Designing a minibinder against a bacterial DUF4830 domain-containing protein

This site poses a problem of mixed chemistry. Oily and aromatic side chains from a helix and the neighbouring strands lie among lysines and glutamates, beside a loop rich in acidic residues and glycine. A binder has to cover the nonpolar surface without stranding the charged groups, which give up favourable contacts with water when buried.

The target is a bacterial DUF4830 domain-containing protein, possibly just one domain of it: MKKFTIMVFAAAAFALASCGKKEDTPTLLPKAADVSQRIDYFASHGWEVEEISEKDILIPNEFSDIYEEYAEMQDKQGLPLRKYSGRNAKLYTYEVKNYSPENMKMLAELLVCDDTAVASMVYSEDGGSIKMPVS

The starting binder has 90 residues: EKLKDGKTYKLKVRADDSGIEKEAEATLKNKIFEATVKDLPKSDSYTVTVLDKDGTVLEEYELSPLGGNTVEEDKDGNPELRFRDLSSSQ

Structure prediction before any mutation:
């Protein structure tokens, strides 16, 4: 079939051009604004979680020794915690469903600033006798 | 010198936002401290100083909700802190 209806494409071509912009697969780090995106972050690293709470926190302007250790874990995960010092953020807490060493309840946290995951950790409910990176 | 499990220590807790400091006591159990700090205002972080009975500083921690710590309030609005002894020094 060689007949092309070129005359109709003026409006459709513009609409198609606007809608035809290909979306790159976004990284999970930039999208953590809603519960689905945050759960997908954990799932992408093999963690099945349920979100159980959220709270507002302030990321310190200066990192103490405790924050430095936490920040080093985030560096190894490729998470940008250090770039968000002094910022207000949301801390989300999760129950981990698919990992319970010695029947210990495991929790996770995700720190989100500007809809971006900036820190994460998996830890035991006993105040973190077990602490590990998400990735 | 490590802190001893089962021993009660004096704590000085400073609300870093206001600079207000209060005292509390906590017993170290399974490497965890739990303390309610009466009349301390809410803060985004706290400086916790662990003292022996003579007032010698044994350890100092900066404490926030990050990293598996619990920073909550009791029914009267007093901070309830739960954190691990991170001491590896003598």
């Amino acid at each position: 079939m060689k007949k092309f209806t070129i005359m109709v494409f003026a409006a459709a071509a513009f609409a198609l051009a606007s809608c035809g912009k290909k979306e790159d697969t976004p990284t999970l780090l930039p999208k953590a604004a809603d519960v689905s995106q945050r759960i997908d972050y954990f799932a992408s690293h093999g963690w099945e979680v349920e979100e159980i709470s959220e709270k507002d926190i302030l990321i310190p302007n200066e990192f103490s020794d405790i924050y430095e250790e936490y920040a080093e874990m985030q560096d190894k995960q490729g998470l940008p915690l250090r770039k968000y010092s002094g910022r207000n953020a949301k801390l989300y807490t999760y129950e981990v469903k698919n990992y319970s060493p010695e029947n210990m309840k495991m929790l996770a946290e995700l720190l989100v600033c500007d809809d971006t995951a900036v820190a994460s950790m998996v830890y035991s409910e006993d105040g973190g006798s077990i602490k590990m990176p998400v990735s | 010198e490590k802190l001893k499990d089962g021993k009660t220590y004096k704590l000085k807790v400073r609300a870093d936002d206001s600079g207000i400091e209060k005292e509390a006591e906590a017993t170290l159990k399974n490497k965890i401290f739990e303390a309610t700090v009466k009349d301390l205002p809410k803060s985004d972080s706290y400086t916790v100083t662990v003292l022996d009975k003579d007032g010698t500083v044994l350890e100092e921690y900066e404490l926030s909700p990050l990293g598996g710590n619990t920073v909550e309030e009791d029914k009267d609005g007093n901070p309830e802190l739960r954190f691990r002894d991170l001491s590896s020094s003598q």

Every structure and outcome here is computed, and none comes from a binding experiment. Each candidate is made from the current lead, initially the starting binder, and compared with it. Mutated positions always belong to the binder.

Candidate 1 changes S to L at position 64 and L to Y at position 66. In this binder loop, the serine hydrogen-bonds to target Y67 and the leucine rests against target I57, Y70 and L111. What do two larger side chains do here?

Prediction: The modelled interaction gets weaker, and no reliable pose emerges. Losing the serine hydroxyl or crowding the leucine's nonpolar patch could each be responsible. The starting binder remains the lead.

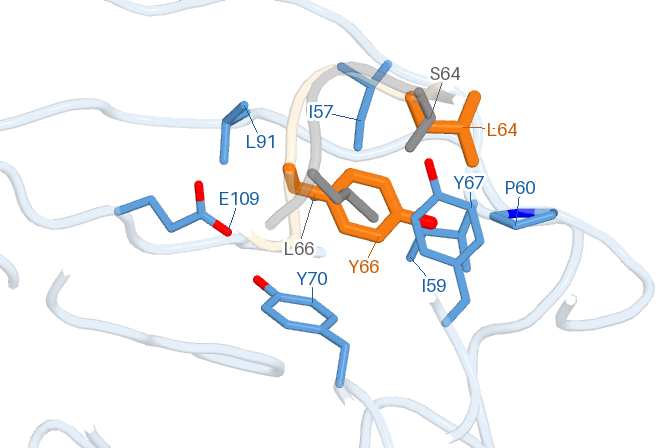
L to Y at 66 and S to L at 64 near target I57, Y67 and Y70, with old side chains gray, new ones orange and target residues blue. Only one of the repeated predictions is pictured each time, with dashes for its possible hydrogen bonds; the description keeps to bonds found in a majority of the models.

Candidate 2 changes V to D at position 71, a strand residue whose backbone hydrogen-bonds to target K55. How does an acid fare in this spot?

Prediction: The modelled interaction gets stronger, and this becomes the current lead. D71 forms a salt bridge with target K55, a likely source of the gain. The pose also shifts: binder T70 takes up a backbone hydrogen bond to K55, and binder E62 meets target I66. Meanwhile binder L66 leaves target I57 and L111, and binder G67 loses its bond to target K131.

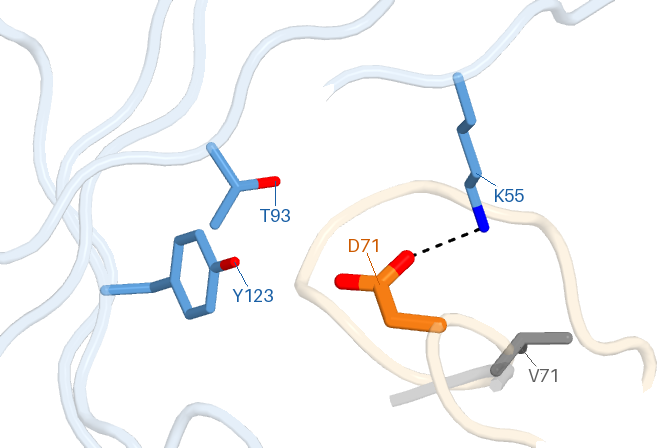
V to D at 71 near target K55, T93 and Y123, with the old binder laid onto the new pose.

Candidate 3 changes K to N at position 42, in a loop, and P to L at position 79, in a strand. Neither residue keeps up contact with the target. What follows from replacing them?

Prediction: A stronger modelled interaction makes this the current lead. The new residues also stay clear of the target, so any effect is probably indirect. Binder D44 gains a backbone hydrogen bond to target Y67, binder S64 settles against the same tyrosine, and the backbone of binder P65 bonds to target K55. The D71 salt bridge disappears, so the gain does not depend on keeping it.

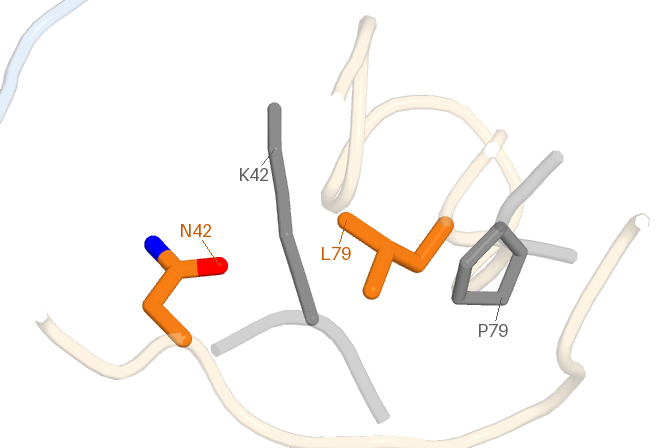
K to N at 42 and P to L at 79, with no target residue near enough to draw.

Candidate 4 changes G to F at position 67 and R to A at position 82. The loop glycine's backbone hydrogen-bonds to target E109, and the strand arginine bonds to the backbone of target E125. What comes of enlarging one and trimming the other?

Prediction: The modelled interaction becomes much weaker, with no dependable pose, so the lead stands. Alanine cannot supply arginine's hydrogen bond, and phenylalanine may disturb a loop shaped around glycine. Their effects cannot be separated.

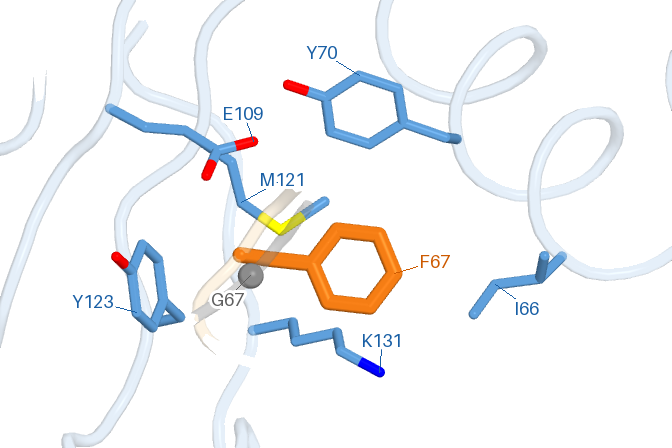
G to F at 67 near target Y70, E109, M121 and K131.

Candidate 5 changes L to F at position 66 and D to I at position 71. The leucine now sits against target Y67, Y70 and L91, while the aspartate only grazes target K55. How does this more hydrophobic pair do?

Prediction: The binder finds no convincing placement, and the modelled interaction is far weaker. The ring may fit the leucine's space poorly, and isoleucine removes a negative charge near a lysine. Neither mutation is kept.

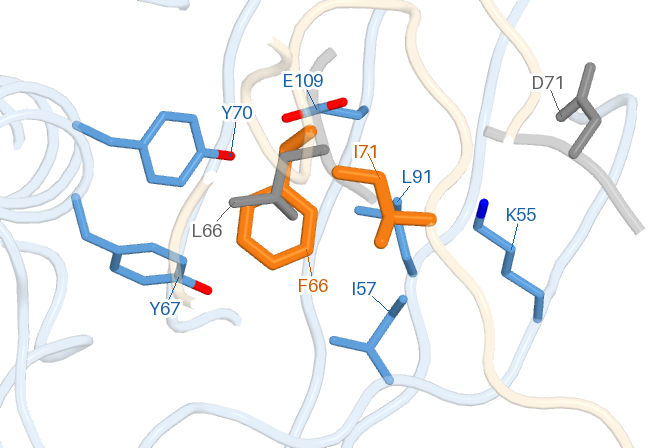
L to F at 66 and D to I at 71 near target K55, Y67, Y70 and L91.

Candidate 6 changes E to V at position 62 and L to F at position 66. The strand glutamate hydrogen-bonds to target S64 and lies against target I66; the leucine touches target Y67, Y70 and L91. What is the effect of this pairing?

Prediction: The modelled interaction weakens sharply, and the lead is unchanged. F66 adds target I57 and P60 to its contacts, but V62 loses the hydrogen bond and hardly reaches the helix. The pose moves, restoring the D71 salt bridge while parting binder I32 from target D126 and breaking binder D44's bond to target Y67. The new contacts apparently cannot make up for those lost.

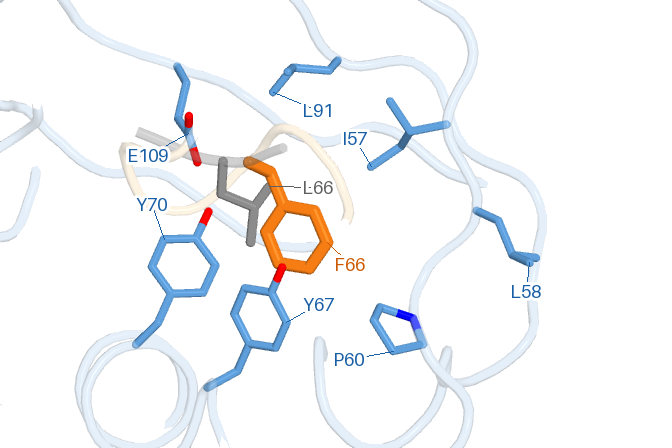
L to F at 66 near target I57, P60, Y67, Y70 and L91.

Candidate 7 changes E to K at position 62 and S to D at position 64. The glutamate contacts target S64 and I66, and the binder's serine leans on target Y67. What happens when the charges are rearranged?

Prediction: Much weaker is the verdict on the modelled interaction, and no trustworthy pose appears. Lysine cannot accept a hydrogen bond as glutamate can, and aspartate may be costly to bury against an aromatic ring. The lead stays.

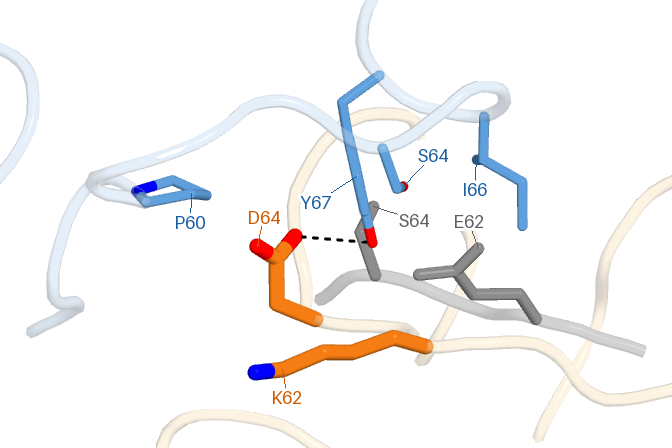
S to D at 64 and E to K at 62 near target S64, I66 and Y67.

Candidate 8 changes G to Y at position 68 and R to Y at position 84. The loop glycine brushes target E109 and Y123. The strand arginine lies along target D126, G127 and S129, with both a salt bridge to D126 and a hydrogen bond to its backbone. How do two tyrosines compare?

Prediction: The modelled interaction gets far weaker and the pose becomes uncertain, so both mutations are dropped. Tyrosine cannot replace the arginine's charge, and a ring at 68 may lack room.

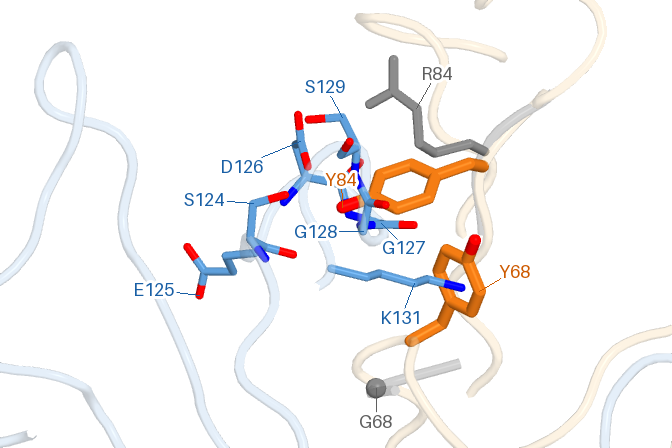
R to Y at 84 and G to Y at 68, laid onto the earlier pose, near target D126, G127, S129 and K131.

Candidate 9 changes K to L at position 2 and D to Y at position 44, both in loops. The lysine has no lasting target contact. The aspartate touches target P60, and its backbone hydrogen-bonds to target Y67. What does exchanging these charged residues do?

Prediction: The modelled interaction strengthens, and both mutations enter the current lead. Y44 keeps the old contacts and also reaches target L58, while L2 stays off the interface. A ring covering nonpolar leucine and proline is the likelier explanation, though it is not tested alone.

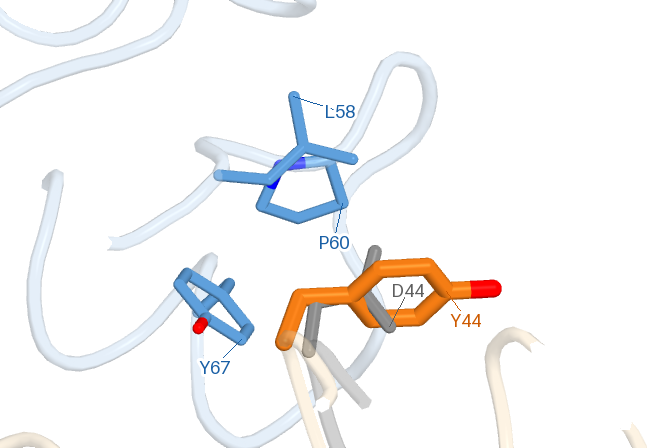
D to Y at 44 near target L58, P60 and Y67.

Candidate 10 changes S to A at position 45 and P to E at position 65, both in loops. The serine skims target I66 and Y67, and the proline rests on target I57. How does the interface respond?

Prediction: A large weakening of the modelled interaction leaves the lead in place. E65 still touches target I57, but A45 has no regular contact, and binder Y44 loses both target L58 and its bond to target Y67. Removing proline's rigidity or serine's hydroxyl may unsettle these loops.

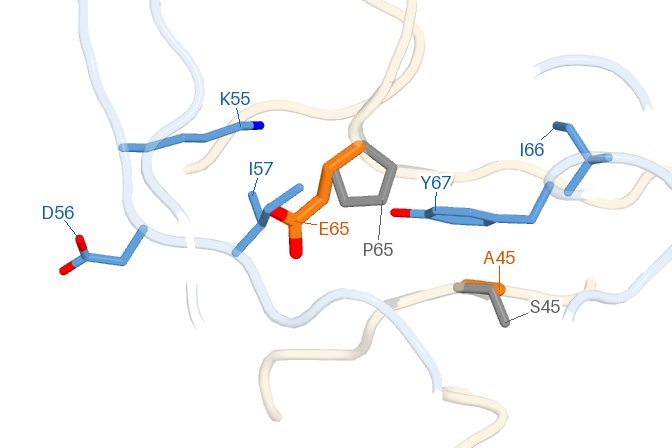
P to E at 65 and S to A at 45 near target I57, I66 and Y67.

Candidate 11 changes only G to Y at position 67, where the backbone hydrogen-bonds to target E109. What does adding a side chain do?

Prediction: The modelled interaction gets weaker, so glycine stays. Y67 of the binder keeps the hydrogen bond and adds contacts with target Y70, M121 and K131, while binder E72 gains a salt bridge to target K55. These contacts do not explain the decline. The loop may need a backbone shape that glycine adopts most easily.

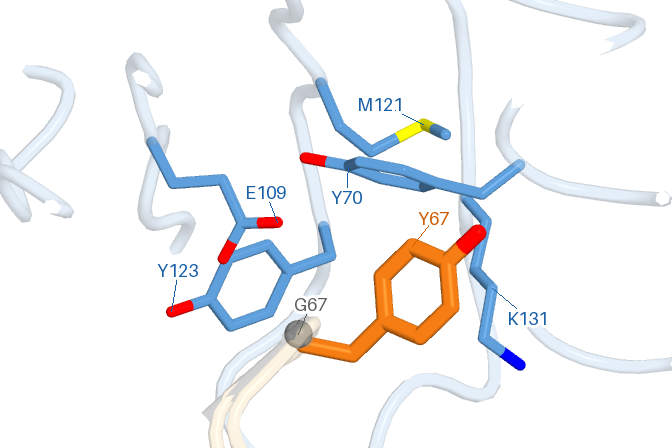
G to Y at 67 near target Y70, E109, M121 and K131.

Candidate 12 changes I to W at position 32 and G to N at position 67. The strand isoleucine lies against target D126, and the glycine bonds to target E109. What do a large ring and a small amide bring?

Prediction: The modelled interaction is much weaker, and the lead holds. W32 still touches target D126, but the backbone of N67 bonds to target K131 in place of E109. Despite new contacts for binder Y44 and E72, binder T70 and R82 lose their hydrogen bonds to the target. Either mutation could be disturbing the fit.

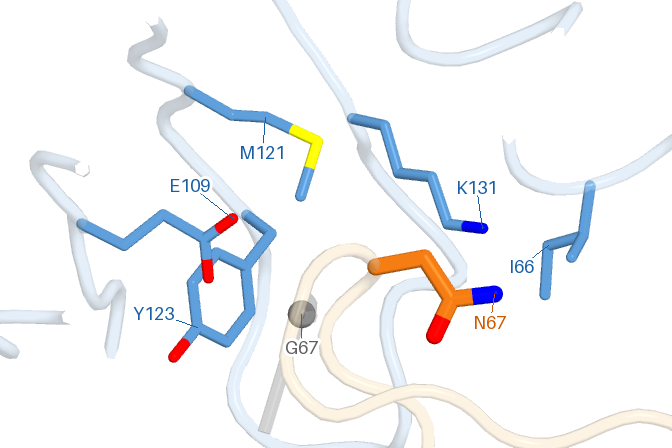
G to N at 67 near target E109, M121, Y123 and K131.

Candidate 13 changes G to H at position 67 and R to Q at position 84. The glycine bonds to target E109, and the arginine pairs with target D126 while lying along its loop. How do these polar replacements perform?

Prediction: No pose is well supported, and the modelled interaction gets far weaker. Glutamine can hydrogen-bond but cannot form a salt bridge, and histidine may strain the glycine's loop. Both are set aside.

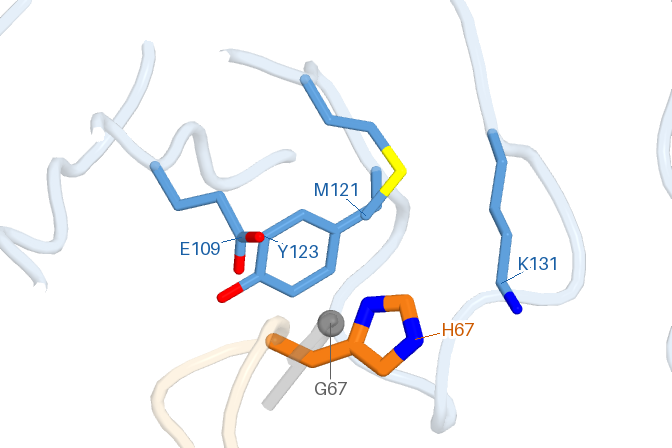
G to H at 67 near target E109, M121, Y123 and K131.

Candidate 14 changes Y to F at position 44 and L to D at position 63. The tyrosine covers target L58 and P60 and bonds through its backbone to target Y67. The strand leucine just reaches target I66. Where does this combination land?

Prediction: The modelled interaction weakens greatly, without a credible pose, and the lead is retained. Phenylalanine preserves the ring and backbone, so suspicion falls more on aspartate, which suits strands and oily neighbours poorly. A role for the lost hydroxyl remains possible.

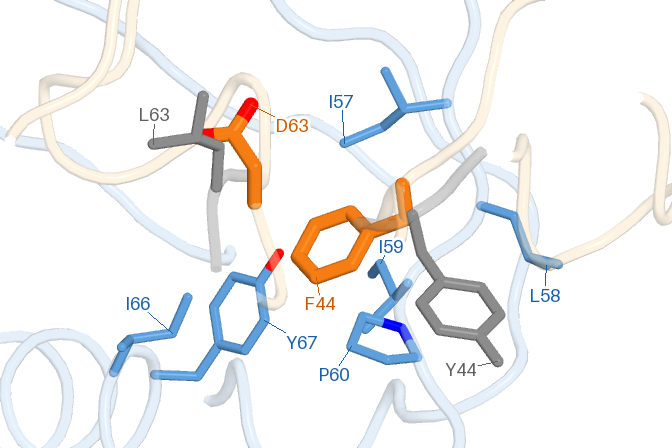
Y to F at 44 and L to D at 63 near target L58, P60, I66 and Y67.

Candidate 15 changes I to V at position 32 and E to A at position 72, both in strands. The isoleucine touches target D126, while the glutamate has no consistent partner. What does shortening both do?

Prediction: The modelled interaction stays about the same, so the lead does too. V32 still meets target D126, and A72 grazes target S53 and T93. Binder D74 gains a salt bridge to target K55 and binder R82 settles on target G127, but T70 and R82 of the binder each lose a hydrogen bond. The gains and losses seem to cancel.

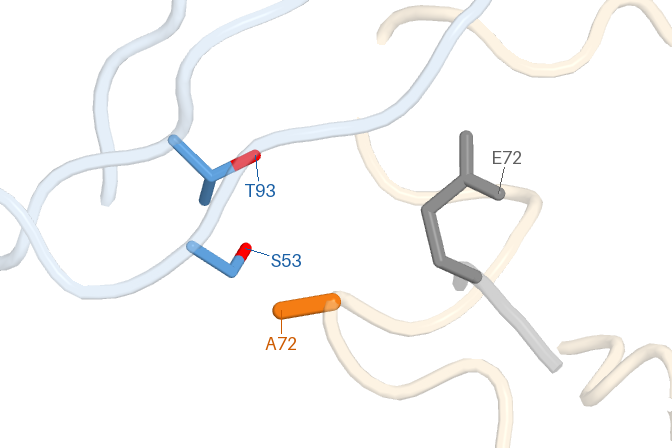
E to A at 72 near target S53 and T93, with the old binder laid onto the new pose.

Candidate 16 changes I to N at position 32 and L to F at position 66. The isoleucine contacts target D126, and the leucine target Y67, Y70 and L91. What results from making one polar and the other aromatic?

Prediction: The modelled interaction ends up far weaker, and neither mutation is kept. F66 spreads onto target I57, P60 and L111, but the pose shifts, N32 leaves target D126, and binder R82 loses its bond to target E125. As in candidate 6, the ring may be levering the binder out of position, though a second mutation again clouds the cause.

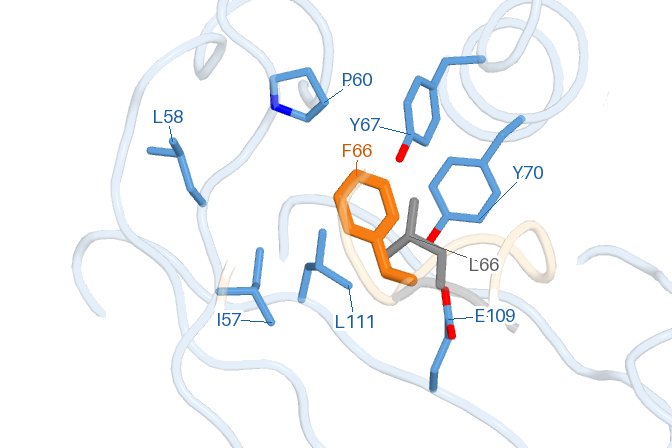
L to F at 66 near target I57, P60, Y67, Y70 and L111.

Candidate 17 changes I to V at position 32 and E to V at position 60, both in strands. The isoleucine touches target D126, and the glutamate makes no sustained target contact. How do two valines fare?

Prediction: The modelled interaction gets stronger, making this the current lead. V32 keeps the contact with target D126, and V60 stays off the target. Binder E72 forms a salt bridge with target K55 and binder R82 rests on target G127, while binder T70 gives up one hydrogen bond to K55. Valine may steady the strand at 60. The contrast with candidate 15 suggests that V32 alone does not account for the gain.

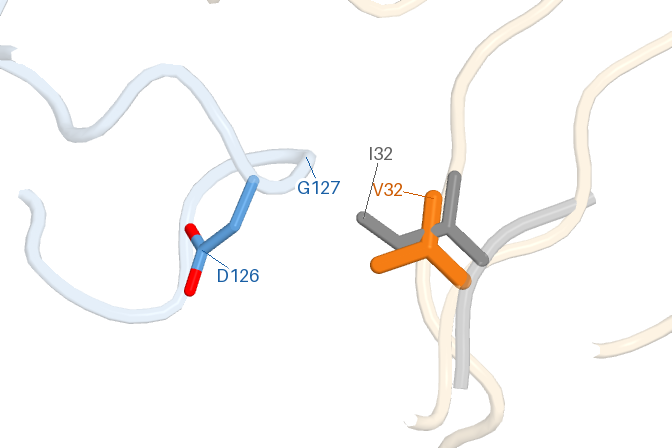
I to V at 32 near target D126 and G127.

Candidate 17 is the best design overall, with a confidently predicted interface and a modelled interaction far stronger than at the start. It carries L2, V32, N42, Y44, V60, D71 and L79.

Its sequence is: ELLKDGKTYKLKVRADDSGIEKEAEATLKNKVFEATVKDLPNSYSYTVTVLDKDGTVLEVYELSPLGGNTDEEDKDGNLELRFRDLSSSQ

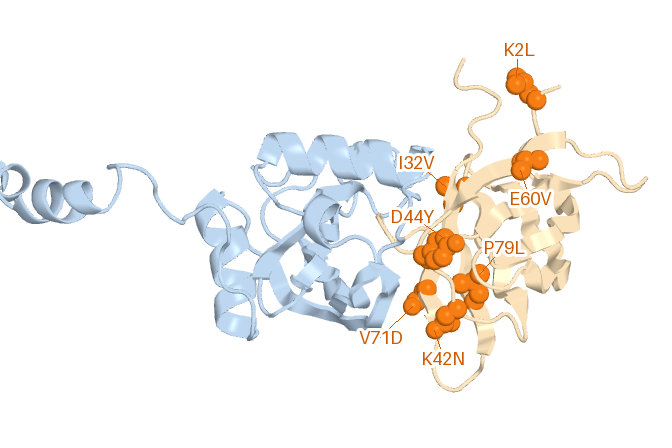
The final complex, with the target pale blue, the binder pale orange and side chains that differ from the start shown as orange spheres.

The predictions favor a compact binder loop across the target's nonpolar patch: small S64 against target Y67, rigid P65 on target I57, and L66 on target Y67, Y70 and L91. Glycine is preferred at 67, where the backbone bonds to target E109. Nearby, they favor tyrosine at 44 over target L58 and P60, and glutamate at 62 beside target S64 and I66.

Around that patch, the predictions favor complementary charge. Binder R84 pairs with target D126, supported by R82 and a modest branched hydrophobic residue at 32. Target K55 takes a backbone hydrogen bond from binder T70 and suits a nearby acid, which is E72 in the final design.

They disfavor replacing G67, putting aromatics at 66, removing the arginines and adding charge at 63 to 65. Only the glycine preference is tested by a mutation on its own; the other cautions come from pairs. Extra contacts alone do not ensure a stronger modelled interaction, and residues away from the interface can matter too.